# Sculpting a minibinder against a bacterial acyltransferase

The surface covered by this binder was a stretch of strands and adjoining loops on an acyltransferase from Pseudomonadota, with a mix of aromatic, aliphatic and polar side chains. The binder was a helical protein of 64 residues. All structures and outcomes here came from computation, and none was measured in a lab.

Target sequence: MRNILKLDRAYPFPVALGARISNPDNLTFHPDNLDNFQSPGLYLQNFSGHVTLGHGCYLAPNVGIITANHDPRHPDTHLPAEDVVIGEHCWIGMNSVVLPGVILGPRTVVGAGSVVTRPFPEGNCIVAGAPARVIRRF

Starting binder: RSLKDLTAEEFLELLDEFARDFAGSDDPDEARAEMRERLEAYADEDDPDFEEFLELFFRQFFAR

Backbone model:
Amino acid sequence: MRNILKLDRAYPFPVALGARISNPDNLTFHPDNLDNFQSPGLYLQNFSGHVTLGHGCYLAPNVGIITANHDPRHPDTHLPAEDVVIGEHCWIGMNSVVLPGVILGPRTVVGAGSVVTRPFPEGNCIVAGAPARVIRRF
Amino acid sequence: RSLKDLTAEEFLELLDEFARDFAGSDDPDEARAEMRERLEAYADEDDPDFEEFLELFFRQFFAR
């Protein structure tokens, strides 16, 4: 029976209809991140991996954070999920994707349209591109 | 003052101001022009990596 009064996928905290968190139990965040979950097109793919968002982060529209590689066409293999950690005061620009295992240190700025394929754990930097590279260190 | 003299915190504050100004604007093209003028008011920097970032960053405000 369809629940016609409420959403079919209730979150334990407010999430916009245009955003998606695949498993809210695999997410650690601070209350100031709640505005990020109103960002249109946000996708946290955390079915099996954990996403940690530090205090003061900004996630621009259409940001994807991915914790597990998609189907490798090998039906008997699962690639292990790799957690993603976004440090405090990071800014993730519009249309960027953060891939499994990425750690962004504090105050990392990701330029719009970037694909972050590896960690930048020291923080205090600007990264951009596909694949993302350090553009500037503060 | 030069852009390269900004701390990470100062730069993030500048970006946050731009995002708020853009979101509150009735005229997106005018808001983008004002952002560009503010960045150009810093001392000229011939830093190609930082110029590349500015170009990529401004793409998010030009997306339609």

The starting binder could not be placed on the target with confidence. Each mutant was compared with the parent sequence, meaning the best design up to that point.

## F to R at position 11

With F to R at position 11, the binder was predicted to underperform the parent sequence. The mutation put a charge in place of an aromatic ring on helix 1, but neither version had a reliable pose, so contacts could not explain the loss.

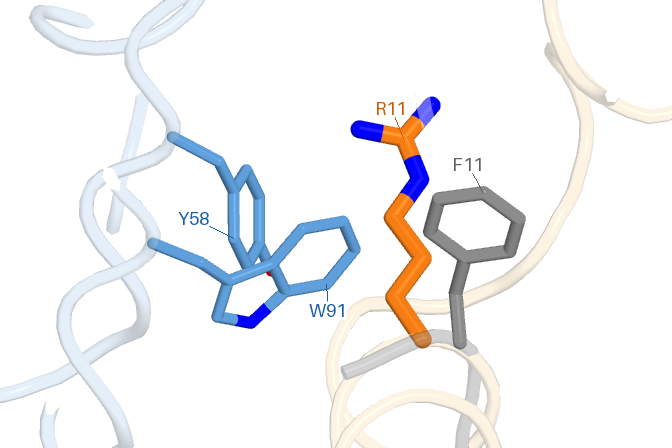
F to R at position 11 near target Y58 and W91, with the old binder laid onto the new pose (old side chain gray, new one orange, target residues blue). These views use one predicted model apiece and draw its polar contacts as dashes; a bond that most other predictions lack is treated as absent in the text.

## K to R at position 4

Introduced into this binder, K to R at position 4 was neutral for predicted binding. This loop position kept its positive charge, and the binder's placement stayed uncertain.

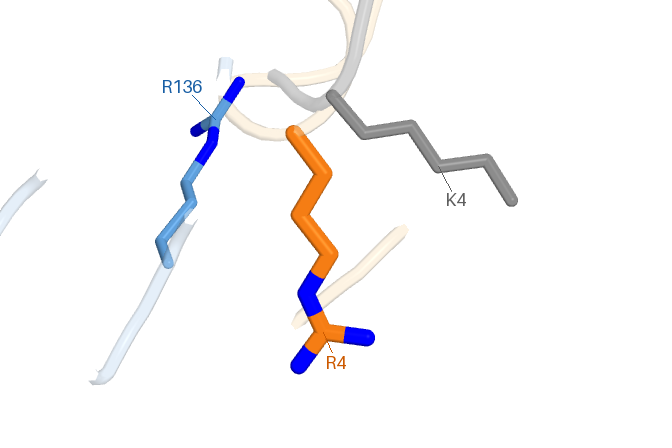
K to R at position 4, with target R136.

## A to R at position 19

After A to R at position 19, the complex was expected to form far more readily. A confident pose emerged, with the new arginine on helix 1 lying against target Y58 and W91. Arginine's long chain and flat, charged tip suit aromatic faces, and probably supplied an anchor that alanine was too short to offer. This mutant became the parent sequence.

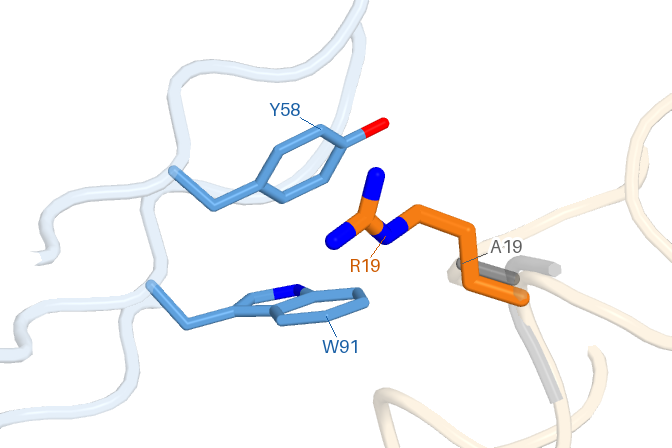
A to R at position 19, with target Y58 and W91.

## L to F at position 56

In predicted binding, L to F at position 56 made the binder superior to the parent sequence. The leucine on helix 3 had only grazed target I126 and I135, whereas phenylalanine rested against both, along with V109 and G111. The larger ring likely filled this hydrophobic patch better. Although binder A8 lost contact with target N124, the mutation was carried forward.

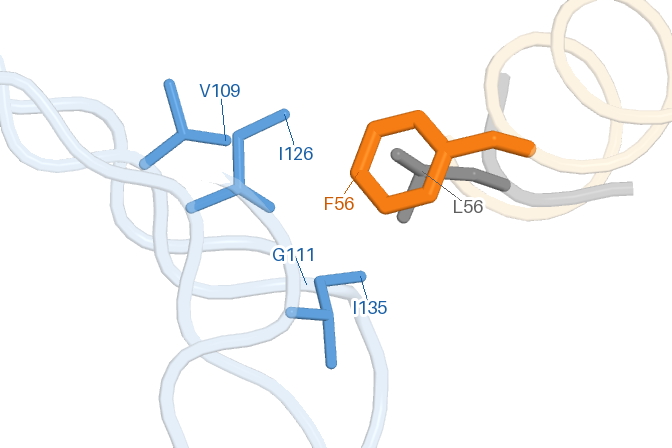
L to F at position 56, with target V109, G111, I126 and I135.

## Q to F at position 60

Carrying Q to F at position 60, the binder fell far behind the parent sequence in the prediction. The glutamine on helix 3 had hydrogen-bonded to the backbone of target A112. Phenylalanine could not, and instead pressed against target Y58, W91, I92, G93 and V109.

Neighbors shifted too: binder L12 and D16 gained contact with target W91, while binder L12, F56 and F61 lost target V109, I135 and W91, respectively. The new packing apparently could not repay the lost bond and the disturbance.

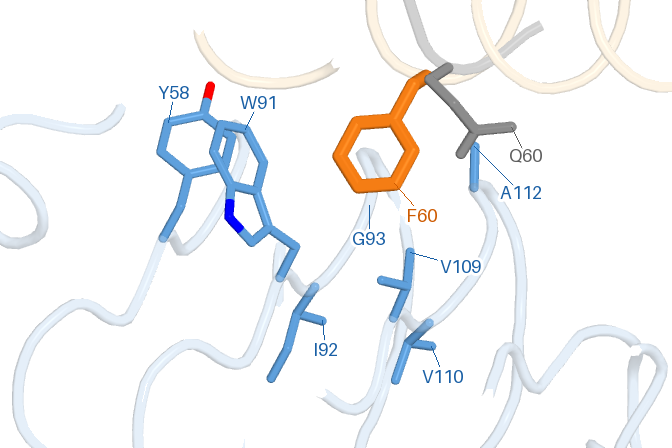
Q to F at position 60, with target residues including Y58, W91, V109 and A112.

## F to T at position 56 and Q to S at position 60

Together, F to T at position 56 and Q to S at position 60 were a large setback for computed binding. Threonine made no lasting contact with the hydrophobic patch, and serine merely brushed target W91, G93 and A112, without the hydrogen bond. Binder F53 also left target R136, though binder A8 regained target N124. Both new side chains were probably too short, but their effects could not be separated.

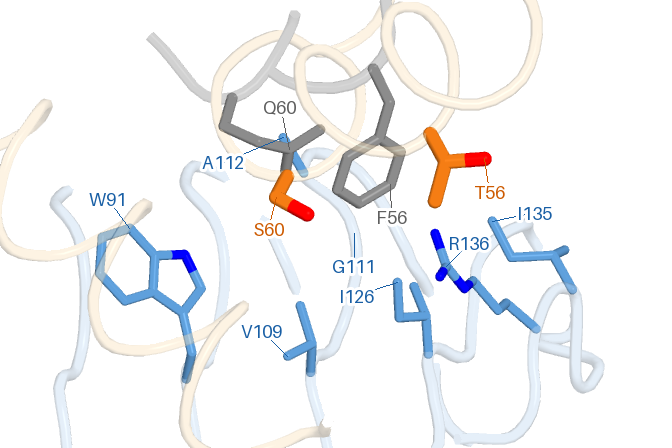
F to T at position 56 and Q to S at position 60, with target residues including V109, A112, I126 and I135.

## E to D at position 9

With E to D at position 9, the complex was predicted to form about as readily as before. Glutamate on helix 1 had leaned on target R107, which the shorter aspartate hardly reached. That close contact seemed to matter little, and the parent sequence stayed.

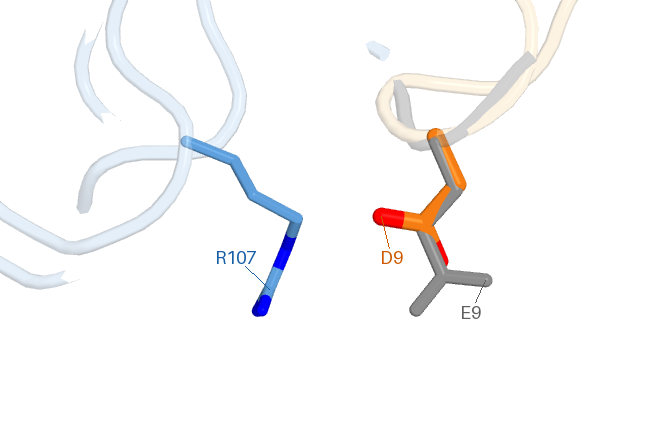
E to D at position 9, with target R107.

## L to G at position 12 and L to M at position 15

The pairing of L to G at position 12 and L to M at position 15 left the binder far inferior in modelled binding. On helix 1, L12 had covered target R107 and V109, and L15 had covered target W91 and V109. Glycine held no steady contact and methionine kept only W91, while binder A8 picked up target N124. Uncovering V109 was a plausible cause, as was glycine's tendency to loosen helices, but neither mutation was tested alone.

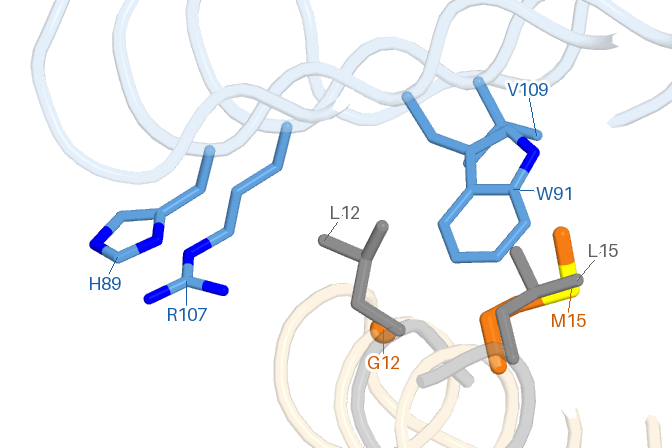
L to G at position 12 and L to M at position 15, with target H89, W91, R107 and V109.

## A to F at position 8

With A to F at position 8, the model had the binder roughly matching the parent sequence. Both side chains on helix 1 sat against target R107 and F138. Binder Q60 gained packing on target G111 and A112, while binder L12 traded target R107 and V109 for W91. The extra bulk seemed to reshuffle contacts without net benefit, and it was not kept.

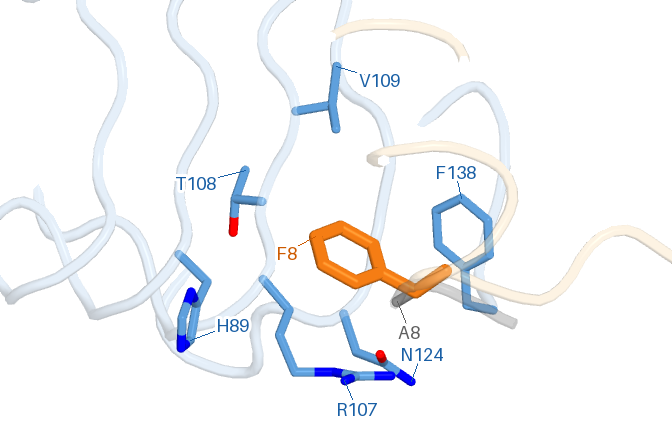
A to F at position 8, with target residues including R107, V109 and F138.

## A to V at position 8 and A to P at position 63

Introduced together, A to V at position 8 and A to P at position 63 improved predicted binding. Valine kept alanine's partners, target R107 and F138. In the binder's closing loop, proline settled against target M94, where alanine had found no lasting contact. The added nonpolar contact or a stiffer tail may have helped, though valine could also have contributed. Both mutations entered the parent sequence.

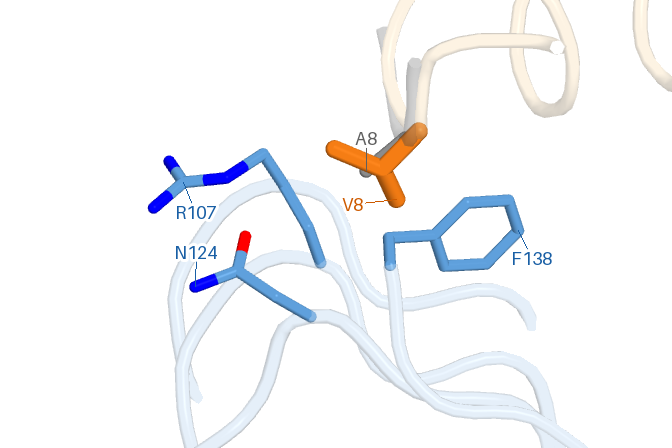
A to V at position 8, with target R107, N124 and F138.

## E to D at position 9 in the updated parent

When the new parent underwent E to D at position 9, the complex was again expected to form about as readily. This time both acids only skimmed target R107, so shortening the side chain changed little. Glutamate stayed.

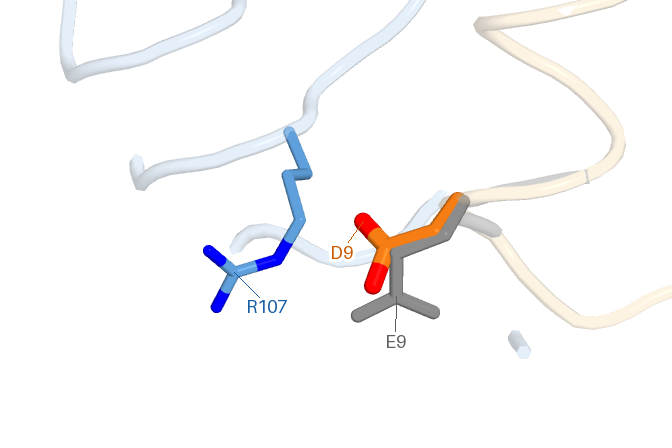
E to D at position 9, with target R107.

## R to Q at position 19 and F to L at position 53

In computed binding, R to Q at position 19 with F to L at position 53 made the binder inferior to its parent. Glutamine kept target Y58 but lost W91, and leucine on helix 3 gave up phenylalanine's contact with target R136. Each swap removed an arginine–aromatic pairing, so either could have been responsible. New contacts did not make up the difference: binder L12 packing and a binder D16 hydrogen bond with target W91, and a bond from the binder L3 backbone to target R136.

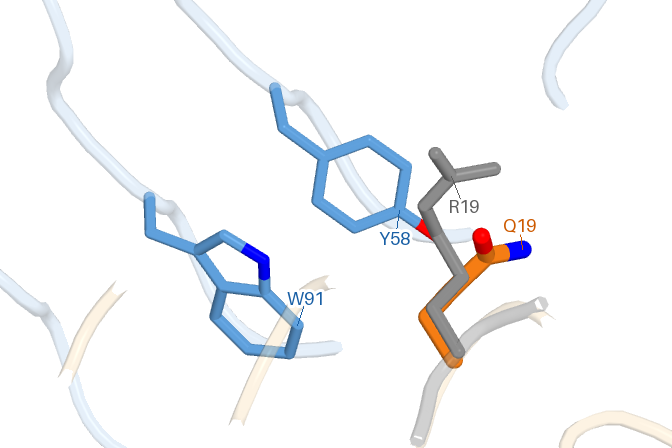
R to Q at position 19, with target Y58 and W91.

## A to V at position 41

With A to V at position 41, the binder appeared to match its parent in predicted binding. Neither side chain on helix 2 steadily touched the target, and the mutation was set aside.

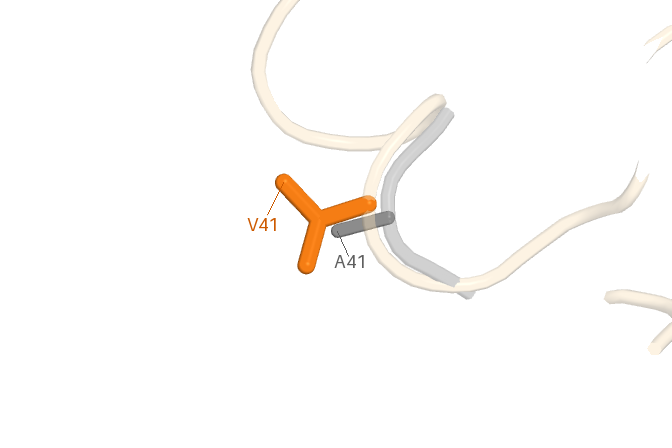
A to V at position 41, with no target residue close enough to draw.

## L to M at position 6 and D to R at position 16

Combining L to M at position 6 with D to R at position 16 was neutral for modelled binding. Loop position 6 hydrogen-bonded to target R136 through its backbone, which methionine preserved, and binder L3 added a similar bond. On helix 1, aspartate had glanced off target W91, and arginine touched W91 and H89 just as lightly, perhaps too lightly for charge to matter. Neither mutation was kept.

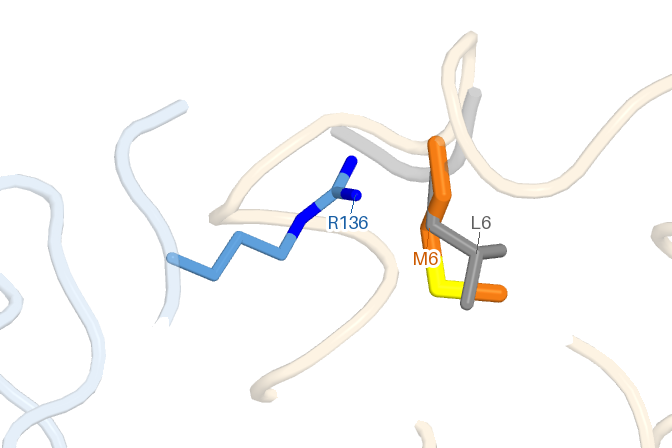
L to M at position 6, with target R136.

## L to N at position 15

After L to N at position 15, the complex was predicted to form far less readily. Asparagine still met target W91 but lost V109. Its polar amide was presumably a poor substitute for a leucine bridging two hydrophobic side chains.

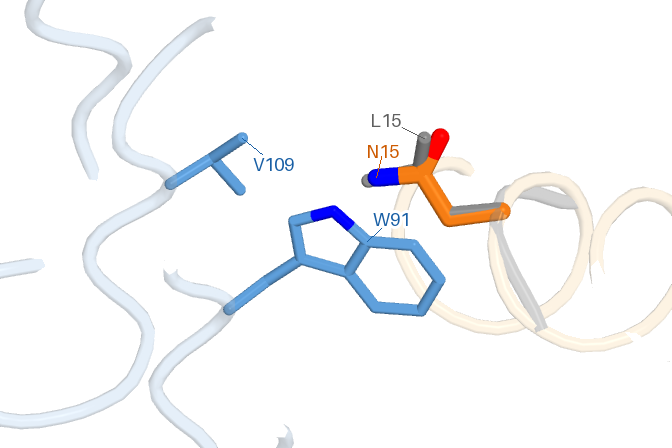
L to N at position 15, with target W91 and V109.

## V to A at position 8 and L to Y at position 15

For predicted binding, V to A at position 8 with L to Y at position 15 left the binder far inferior to its parent. The pose became unreliable, so the earlier contacts with target R107, F138, W91 and V109 could no longer be assigned. Alanine at position 8 had been compatible with a confident pose before, making the bulky tyrosine the likelier, though unproven, cause.

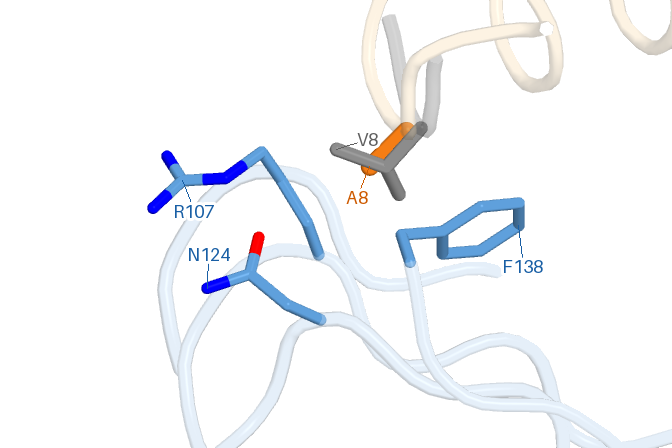
V to A at position 8, with target R107, N124 and F138.

## What this target wants from a binder

The best design carried V8, R19, F56 and P63. It was predicted to bind far better than the starting binder, with a confidently modelled interface.

Final binder: RSLKDLTVEEFLELLDEFRRDFAGSDDPDEARAEMRERLEAYADEDDPDFEEFLEFFFRQFFPR

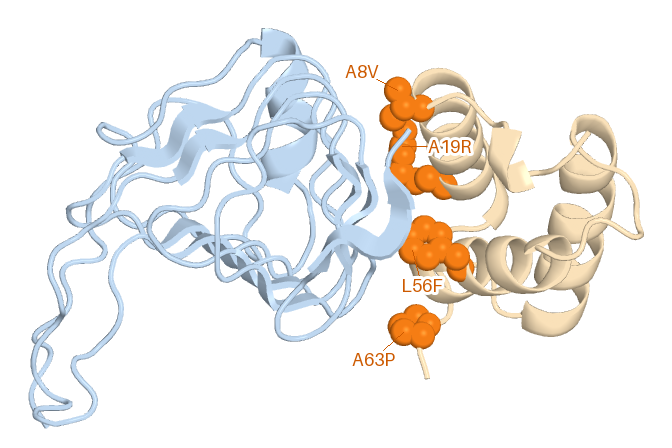
The final complex, with the target pale blue, the binder pale orange and side chains that differ from the start as orange spheres.

On helix 1, the predictions favored arginine at position 19 against target Y58 and W91, and leucines at 12 and 15 over target V109. Binder F11 covered target I126 and F138, while position 8 accepted nonpolar side chains of varied size.

On helix 3, they favored phenylalanine at 56 against target G111, I126 and I135, and glutamine at 60 bonded to the target A112 backbone. Binder F53, F61 and P63 extended the interface over target R136, W91 and M94, respectively, and the binder backbone at 4 and 6 also held R136.

The predictions argued against a polar residue at 15, a charge at 11 and an aromatic ring in place of Q60. Shrinking the side chains at 12, 19, 53, 56 or 60 also looked risky, though that evidence came from paired mutations.